Engineer: The target is a hemerythrin-like metal-binding protein from Pseudomonadota: MSYLSWSSDLDTGIDAIDKQHRRIVEYINQLEDARSQGDRALIGEVLEGLVDYTQSHFAFEEQMMEDAGYPLLRGHRRVHQLFIKQVGEYCRRFDAGEDVAEELLNLLQRWLFNHIRHDDAAYVDDVKANMQALERDEAGDGAKKEGWLARNLRRFFGRGH

The starting minibinder is: MERWRENARNSRDMIDYFAKAFEDVEDNPGSTAEDFLDLAAFTRFRVDQMYDEAREIYRDENQ

In silico complex, binder last:
Amino acid sequence: MSYLSWSSDLDTGIDAIDKQHRRIVEYINQLEDARSQGDRALIGEVLEGLVDYTQSHFAFEEQMMEDAGYPLLRGHRRVHQLFIKQVGEYCRRFDAGEDVAEELLNLLQRWLFNHIRHDDAAYVDDVKANMQALERDEAGDGAKKEGWLARNLRRFFGRGH
Amino acid sequence: MERWRENARNSRDMIDYFAKAFEDVEDNPGSTAEDFLDLAAFTRFRVDQMYDEAREIYRDENQ
């Protein structure tokens, strides 16, 4: 019973990113379930979790792009900032008692898949190349210290992402 | 839905979103000319992608 279904064309091939994208889709489906039940308290709880997770995901993604030297990072970040601003306006309207969930679900659906398929796909080669280079360096070091990927996952999500 | 119609819808959604992004840059007192340039560069990239995808769909359907 899912409002949105995962499609393999959404996979970037970067496991951490793909897992995070799937979790955002799960949040959106939970928001639709809460909306369809008319459960306003649940809508608020799911919305809070969705916003927090998406902010952490964007910050992680932007760090990956920055560390890889992705040339369009700053424009991509701007697109993220606008999305967070728009969702924030829906959150304020919701807190004020407005019935915004249907409008918000329409925004989330239309924006997310377009963004993943086009904007996120564009950084994949740069980020993968950087991750592979870092993995070689870390393996050669005989590393007992936390790797770059694990460090950034902990930084933006803690250990339970 | 037909492939080109879905592509057209997605293209409209992109244009609408970027129009709002430019409005946000214009209206925000903290924005700089560099912020505008960065958004414009990213917008150019997305418009090029939109055209490439539209061209591919057209070629596939008219071969």

Analyst: Every structure and outcome here is a model's prediction, plausible but unmeasured.

Engineer: The first round makes binder mutations D35Y and F42Q. D35 forms a salt bridge with target R78, and F42 lies against target L72, G75, H76, V79 and D119. How does affinity compare with the start?

Analyst: It is predicted to fall far short, so the start remains our template. No reliable binding arrangement emerges. Losing the charge pair, the aromatic ring or both may be responsible.

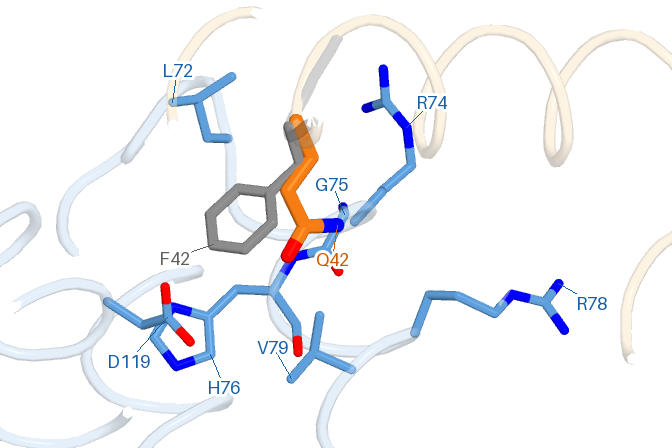
F42Q overlaid on the earlier pose near target G75, H76 and V79, with the old side chain gray, the new orange and target residues blue. Here and below, any dashes link polar atoms that lie close in one sampled model; a bond that most other predictions lack is treated as absent in the text.

Engineer: Binder A21 grazes target L82, and V25 rests on target R78. Are A21V and V25L likely to gain or lose affinity?

Analyst: Likely to gain, by prediction, and both enter the template. V21 meets target R78 and L82, while L25 stays on R78. Fuller nonpolar packing probably helps, although binder Y17 loses its hydrogen bond to target W111.

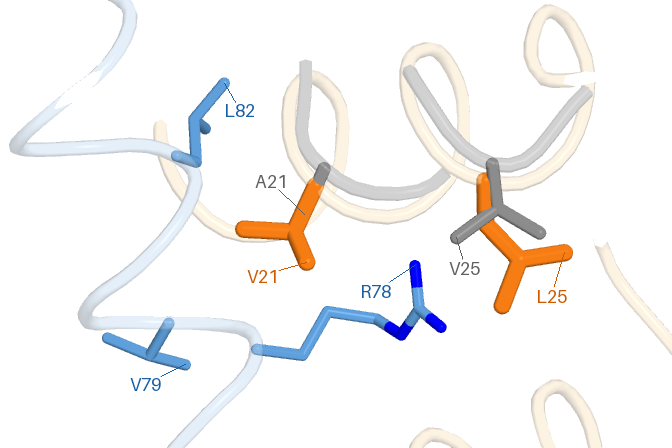
A21V and V25L beside target R78, V79 and L82.

Engineer: Binder D13, D24 and R46 form salt bridges with target R110, K85 and D119 respectively, and R46 also contacts target N114 and H118. Is binding worse with D13T, D24E and R46Y?

Analyst: Yes, far worse in the model, so the template stands. E24 keeps its bridge, but T13 and Y46 merely lean on target R110 and H118. The lost charge pairing is a plausible cause.

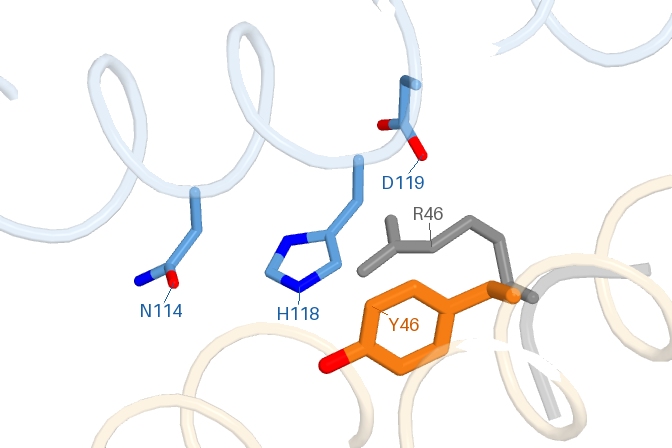
R46Y beside target N114, H118 and D119.

Engineer: Binder Y17 sits among target V79, L82, F83 and W111, hydrogen-bonding to the backbone there. E34 hardly reaches target R74. Should Y17V and E34Y go forward?

Analyst: No, they are expected to undermine binding severely. V17 retains only target W111, and Y34 finds no stable partner. Valine is probably too small for this hydrophobic patch.

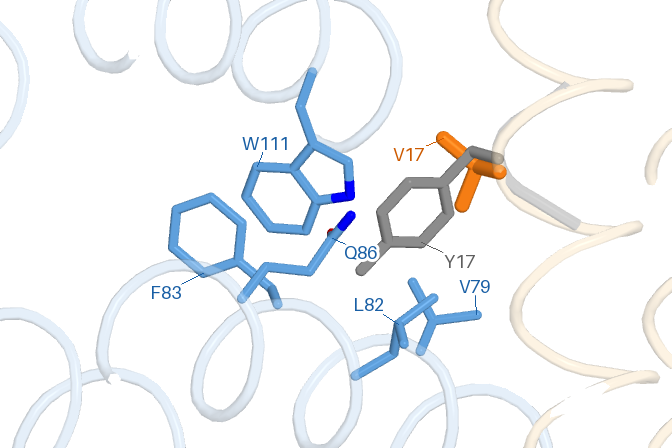
Y17V beside target V79, L82, F83 and W111.

Engineer: Binder D35 and L39 contact target R78, while F45 covers target L72 and A122. Tell me if D35N, L39Y and F45P compromise binding.

Analyst: Yes, predicted binding is badly compromised, and none is kept. Y39 meets target G75 and R78, but N35 loses the salt bridge and P45 only skims target L72. Proline may also distort the binder's second helix.

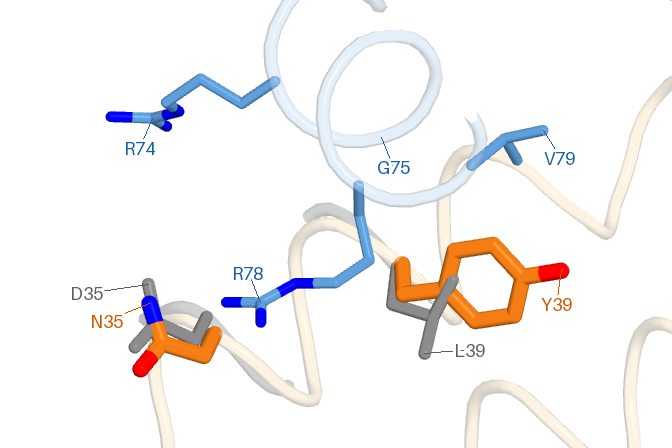
L39Y and D35N beside target G75 and R78.

Engineer: Binder R46 pairs with target D119 and contacts target N114 and H118. E53 hydrogen-bonds to that histidine. How do R46N and E53Q compare with the template?

Analyst: They fall short in computed affinity and are dropped. Q53 preserves its hydrogen bond, whereas N46 offers only a hydrogen bond to target D119. That suggests arginine's charge and reach matter.

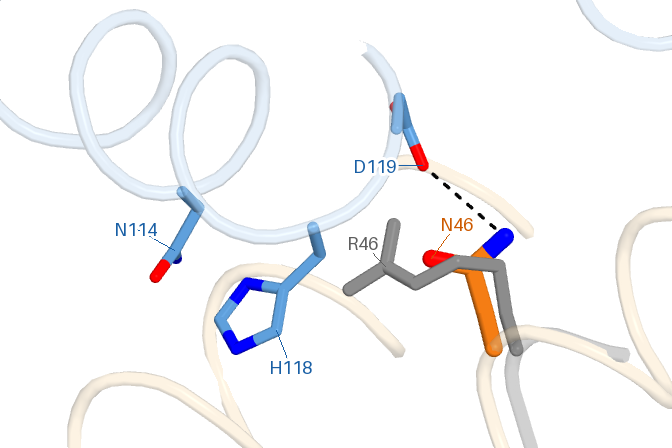
R46N beside target N114, H118 and D119.

Engineer: Binder Y17 occupies the hydrophobic patch, V21 touches target R78 and L82, and F42 lies across target G75 and H76. Would Y17F, V21A and F42Y gain or lose affinity?

Analyst: Likely neither; predicted affinity holds, and the template stays. F17 loses the backbone hydrogen bonds and A21 most of its packing, while Y42 adds a hydrogen bond to target D119. Gains and losses may cancel.

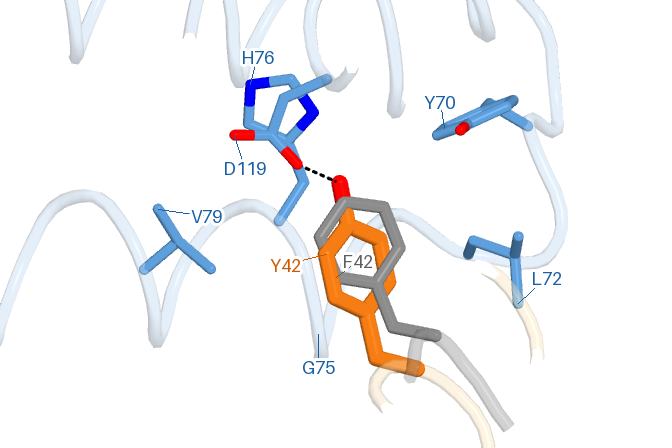
F42Y beside target G75, H76, V79 and D119.

Engineer: Binder N10 has a backbone hydrogen bond with target N114, and loop residue N28 has no lasting contact. Are N10D and N28S worse for binding?

Analyst: No, modelled binding is comparable, and neither is adopted. D10 retains the bond and S28 stays free, so the interface appears little changed.

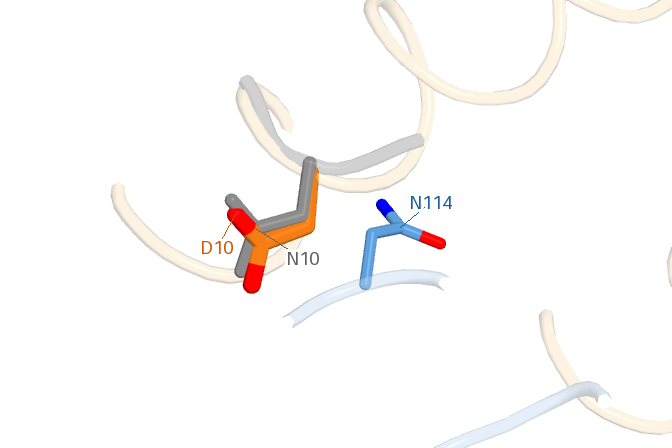
N10D beside target N114.

Engineer: Should Y17F, K20L and F45A go forward? Binder Y17 bonds to the backbone of target V79 and F83, K20 brushes target L82 and Q86, and F45 contacts target L72 and A122.

Analyst: Yes, they boost predicted binding and join the template. F17 covers target V79, L82, F83 and W111 without a hydroxyl, while L20 and A45 make only glancing contact. Binder M14 now settles against target N114 and H118, and binder D13 against target R110. The helices may seat better, but no single mutation can take the credit.

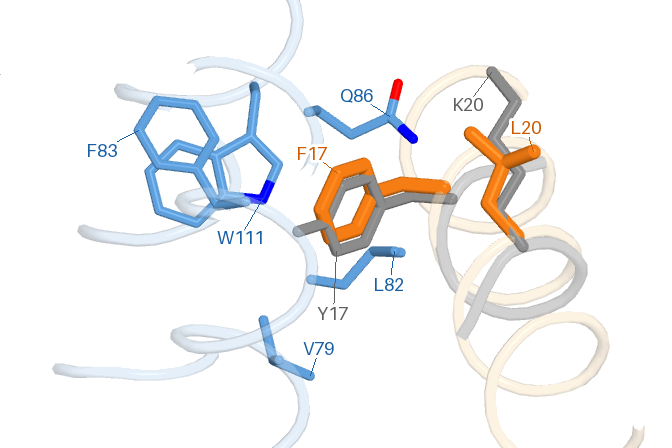
Y17F and K20L beside target V79, L82, F83, Q86 and W111.

Engineer: Binder loop residue S31 grazes target R78, and E53 rests on and hydrogen-bonds to target H118. Do S31Y and E53D compromise binding?

Analyst: Yes, heavily in the prediction, so both are discarded. Y31 lies against target R78, but D53 scarcely reaches target H118, and binder M14 loses its packing. Aspartate may be too short, or the bulky loop residue may unsettle the fit.

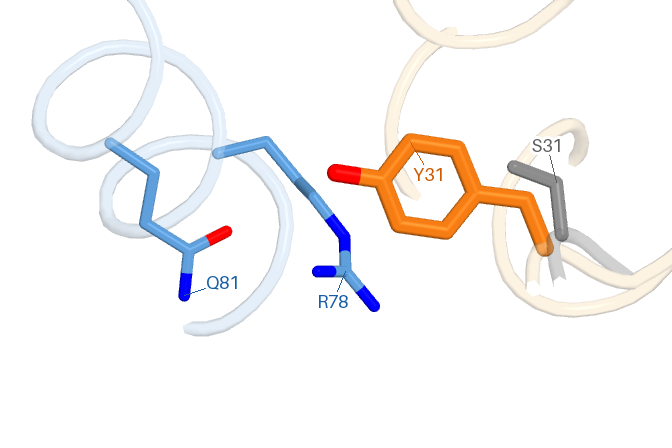
S31Y beside target R78 and Q81.

Engineer: Binder E34 has no stable partner, while D35 both packs and pairs with target R78. How does affinity compare after E34Q and D35E?

Analyst: It is predicted to fall short, leaving the template unchanged. Q34 brushes target R74, and E35 keeps the salt bridge without the packing. Side-chain length may matter here alongside charge.

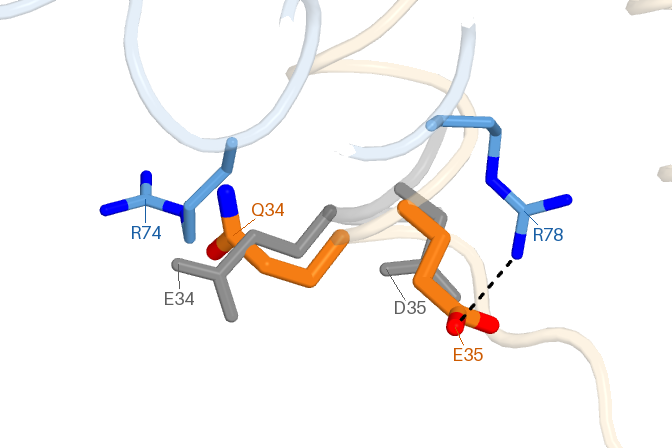
D35E and E34Q beside target R74 and R78.

Engineer: Binder S31 only skims target R78, and E56 makes no consistent contact. Assess whether S31A and E56Q gain or lose affinity.

Analyst: Probably neither; computed affinity holds, and the template stays. Neither new residue engages the target steadily, which suggests these modest changes are peripheral.

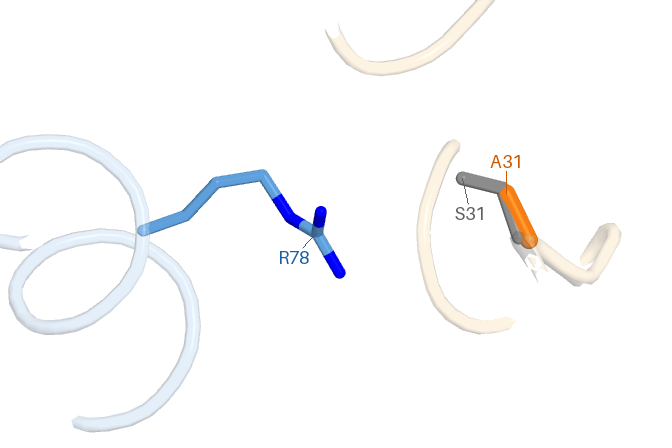
S31A beside target R78.

Engineer: Binder N7 has no regular contact, and V21 sits against target R78 and L82. Is binding worse with N7H and V21A?

Analyst: Yes, it is predicted to be worse, so neither is kept. H7 stays unengaged and A21 hardly reaches target L82. Lost packing is the likely cost, which accompanying mutations may have offset when V21A appeared earlier.

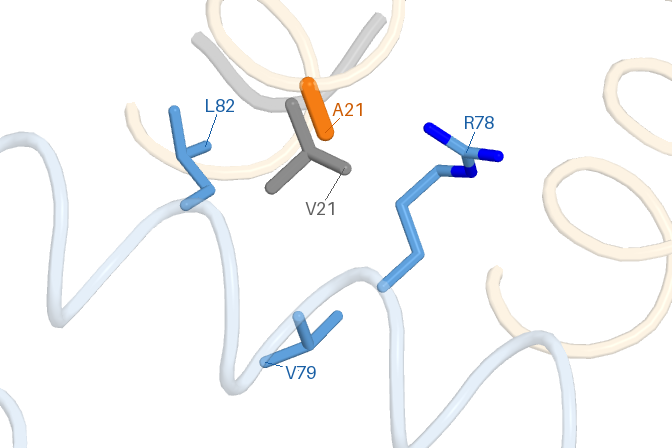
V21A beside target R78, V79 and L82.

Engineer: Binder M14 touches target N114 and H118, F17 fills the hydrophobic patch, and D35 pairs with target R78. Should M14T, F17M and D35T be adopted?

Analyst: No, they sharply undermine modelled binding. T14 hydrogen-bonds to target N114, but M17 retains only target V79 and T35 loses the salt bridge. Reduced packing and lost charge pairing could both contribute.

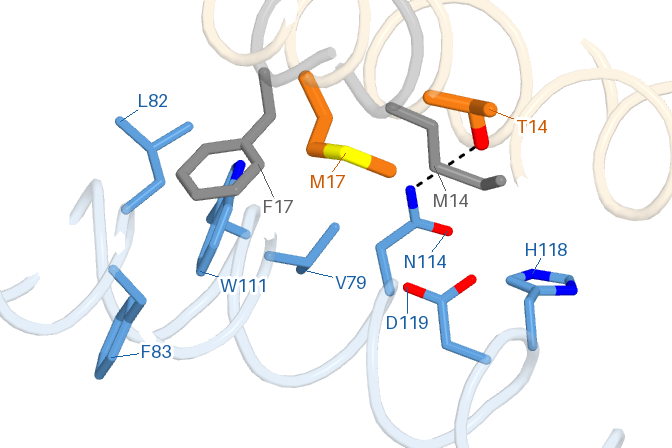
F17M and M14T beside target V79, F83, W111, N114 and H118.

Engineer: Binder F18 and F42 both touch target V79, with F42 also on target G75, H76 and D119. Tell me if F18N and F42R compromise binding.

Analyst: Yes, predicted binding suffers greatly, and the template stands. R42 gains a salt bridge to target D119 but leaves target H76, and N18 disengages. The new charge pair apparently cannot replace the aromatic packing.

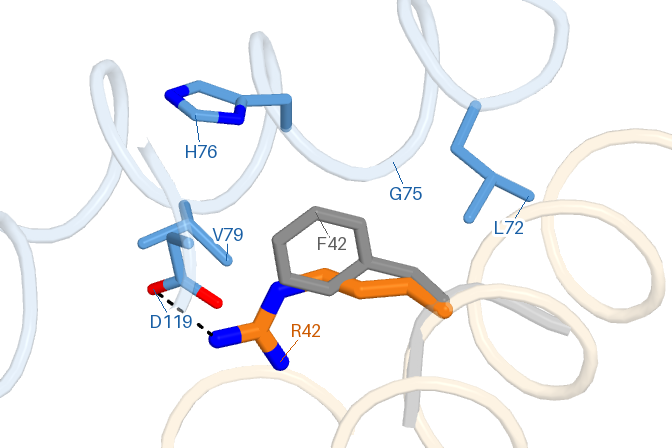
F42R beside target G75, H76, V79 and D119.

Engineer: Binder F18 rests on target V79, while R55 has no persistent contact. How do F18Y and R55E compare with the template?

Analyst: They outperform it in predicted affinity and are carried forward. Y18 keeps target V79 and adds a hydrogen bond to target D119, and binder V21 now reaches V79 too. Adding a hydroxyl while keeping the ring probably helps. E55 has no steady partner, though its charge could contribute.

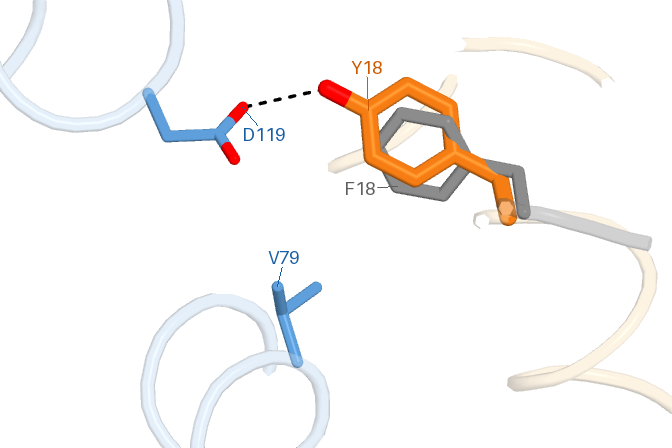
F18Y beside target V79 and D119.

Engineer: Binder Y18 and F42 both contact target V79 and D119, and F42 also covers target G75 and H76. Is binding worse with Y18K and F42L?

Analyst: Yes, far worse by prediction, so both are dropped. The model cannot place this variant reliably, leaving no contacts to interpret. Removing both rings may dismantle the centre of the interface.

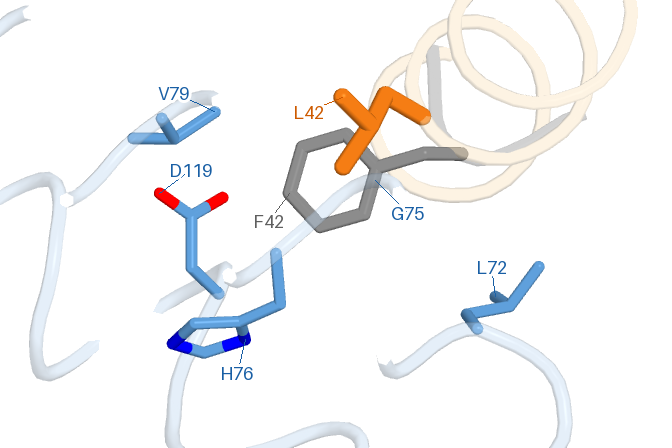
F42L overlaid on the earlier pose near target G75, H76, V79 and D119.

Engineer: Binder Y18 spans target V79 and D119, and V21 nestles among target R78, V79 and L82. Should Y18K and V21W go forward?

Analyst: No, they are expected to weaken binding greatly. The binder shifts, neither new residue holds a contact, and binder F17 leaves target V79 and L82. Tryptophan may be too bulky, and lysine may substitute poorly for the ring.

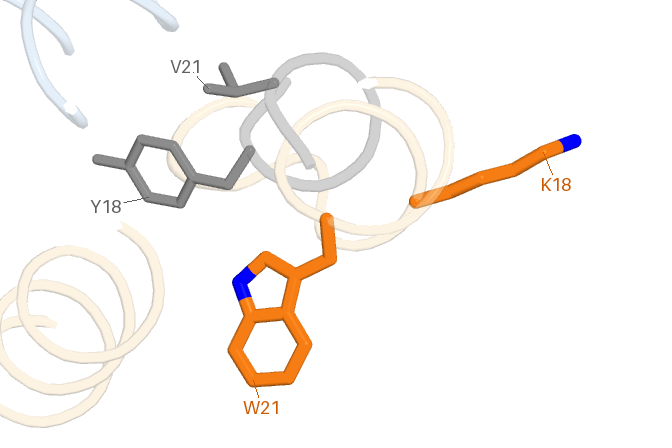
V21W and Y18K, with the old binder overlaid on the new pose.

Engineer: Which design is best overall?

Analyst: The one carrying Y17F, F18Y, K20L, A21V, V25L, F45A and R55E, predicted to bind far better than the start: MERWRENARNSRDMIDFYALVFEDLEDNPGSTAEDFLDLAAFTRARVDQMYDEAEEIYRDENQ

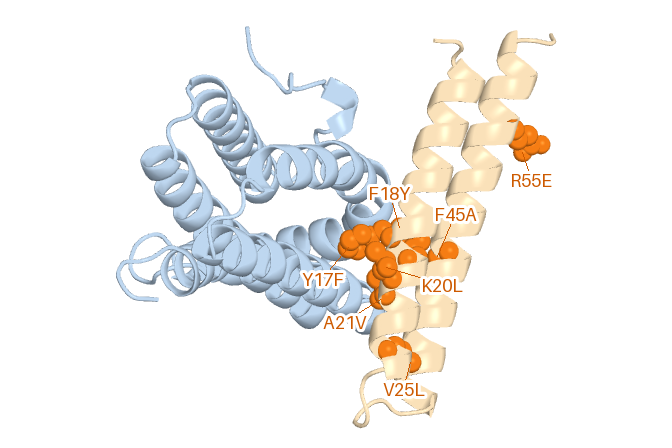
The final complex, with the target pale blue, the binder pale orange and side chains that differ from the start as orange spheres.

Engineer: What does this target want from a binder?

Analyst: The predictions favor an aromatic centre around target V79. On the binder, that means phenylalanine at 17, reaching target L82, F83 and W111; tyrosine at 18, bonding to target D119; and a ring at 42, over target G75 and H76. Medium-sized nonpolar side chains surround it: binder V21 and L25 against target R78, and binder M14 against target N114 and H118.

Around that centre, they favor complementary charges. Binder D24, D35 and D38 pair with target K85, R78 and R74 respectively, binder R46 pairs with target D119, and binder E53 is long enough to hydrogen-bond to target H118.

They disfavor variants that remove the central rings, shorten E53, replace D35 or R46, crowd position 21 or put proline in the second helix. Because the mutations come in groups, each of these preferences is an inference.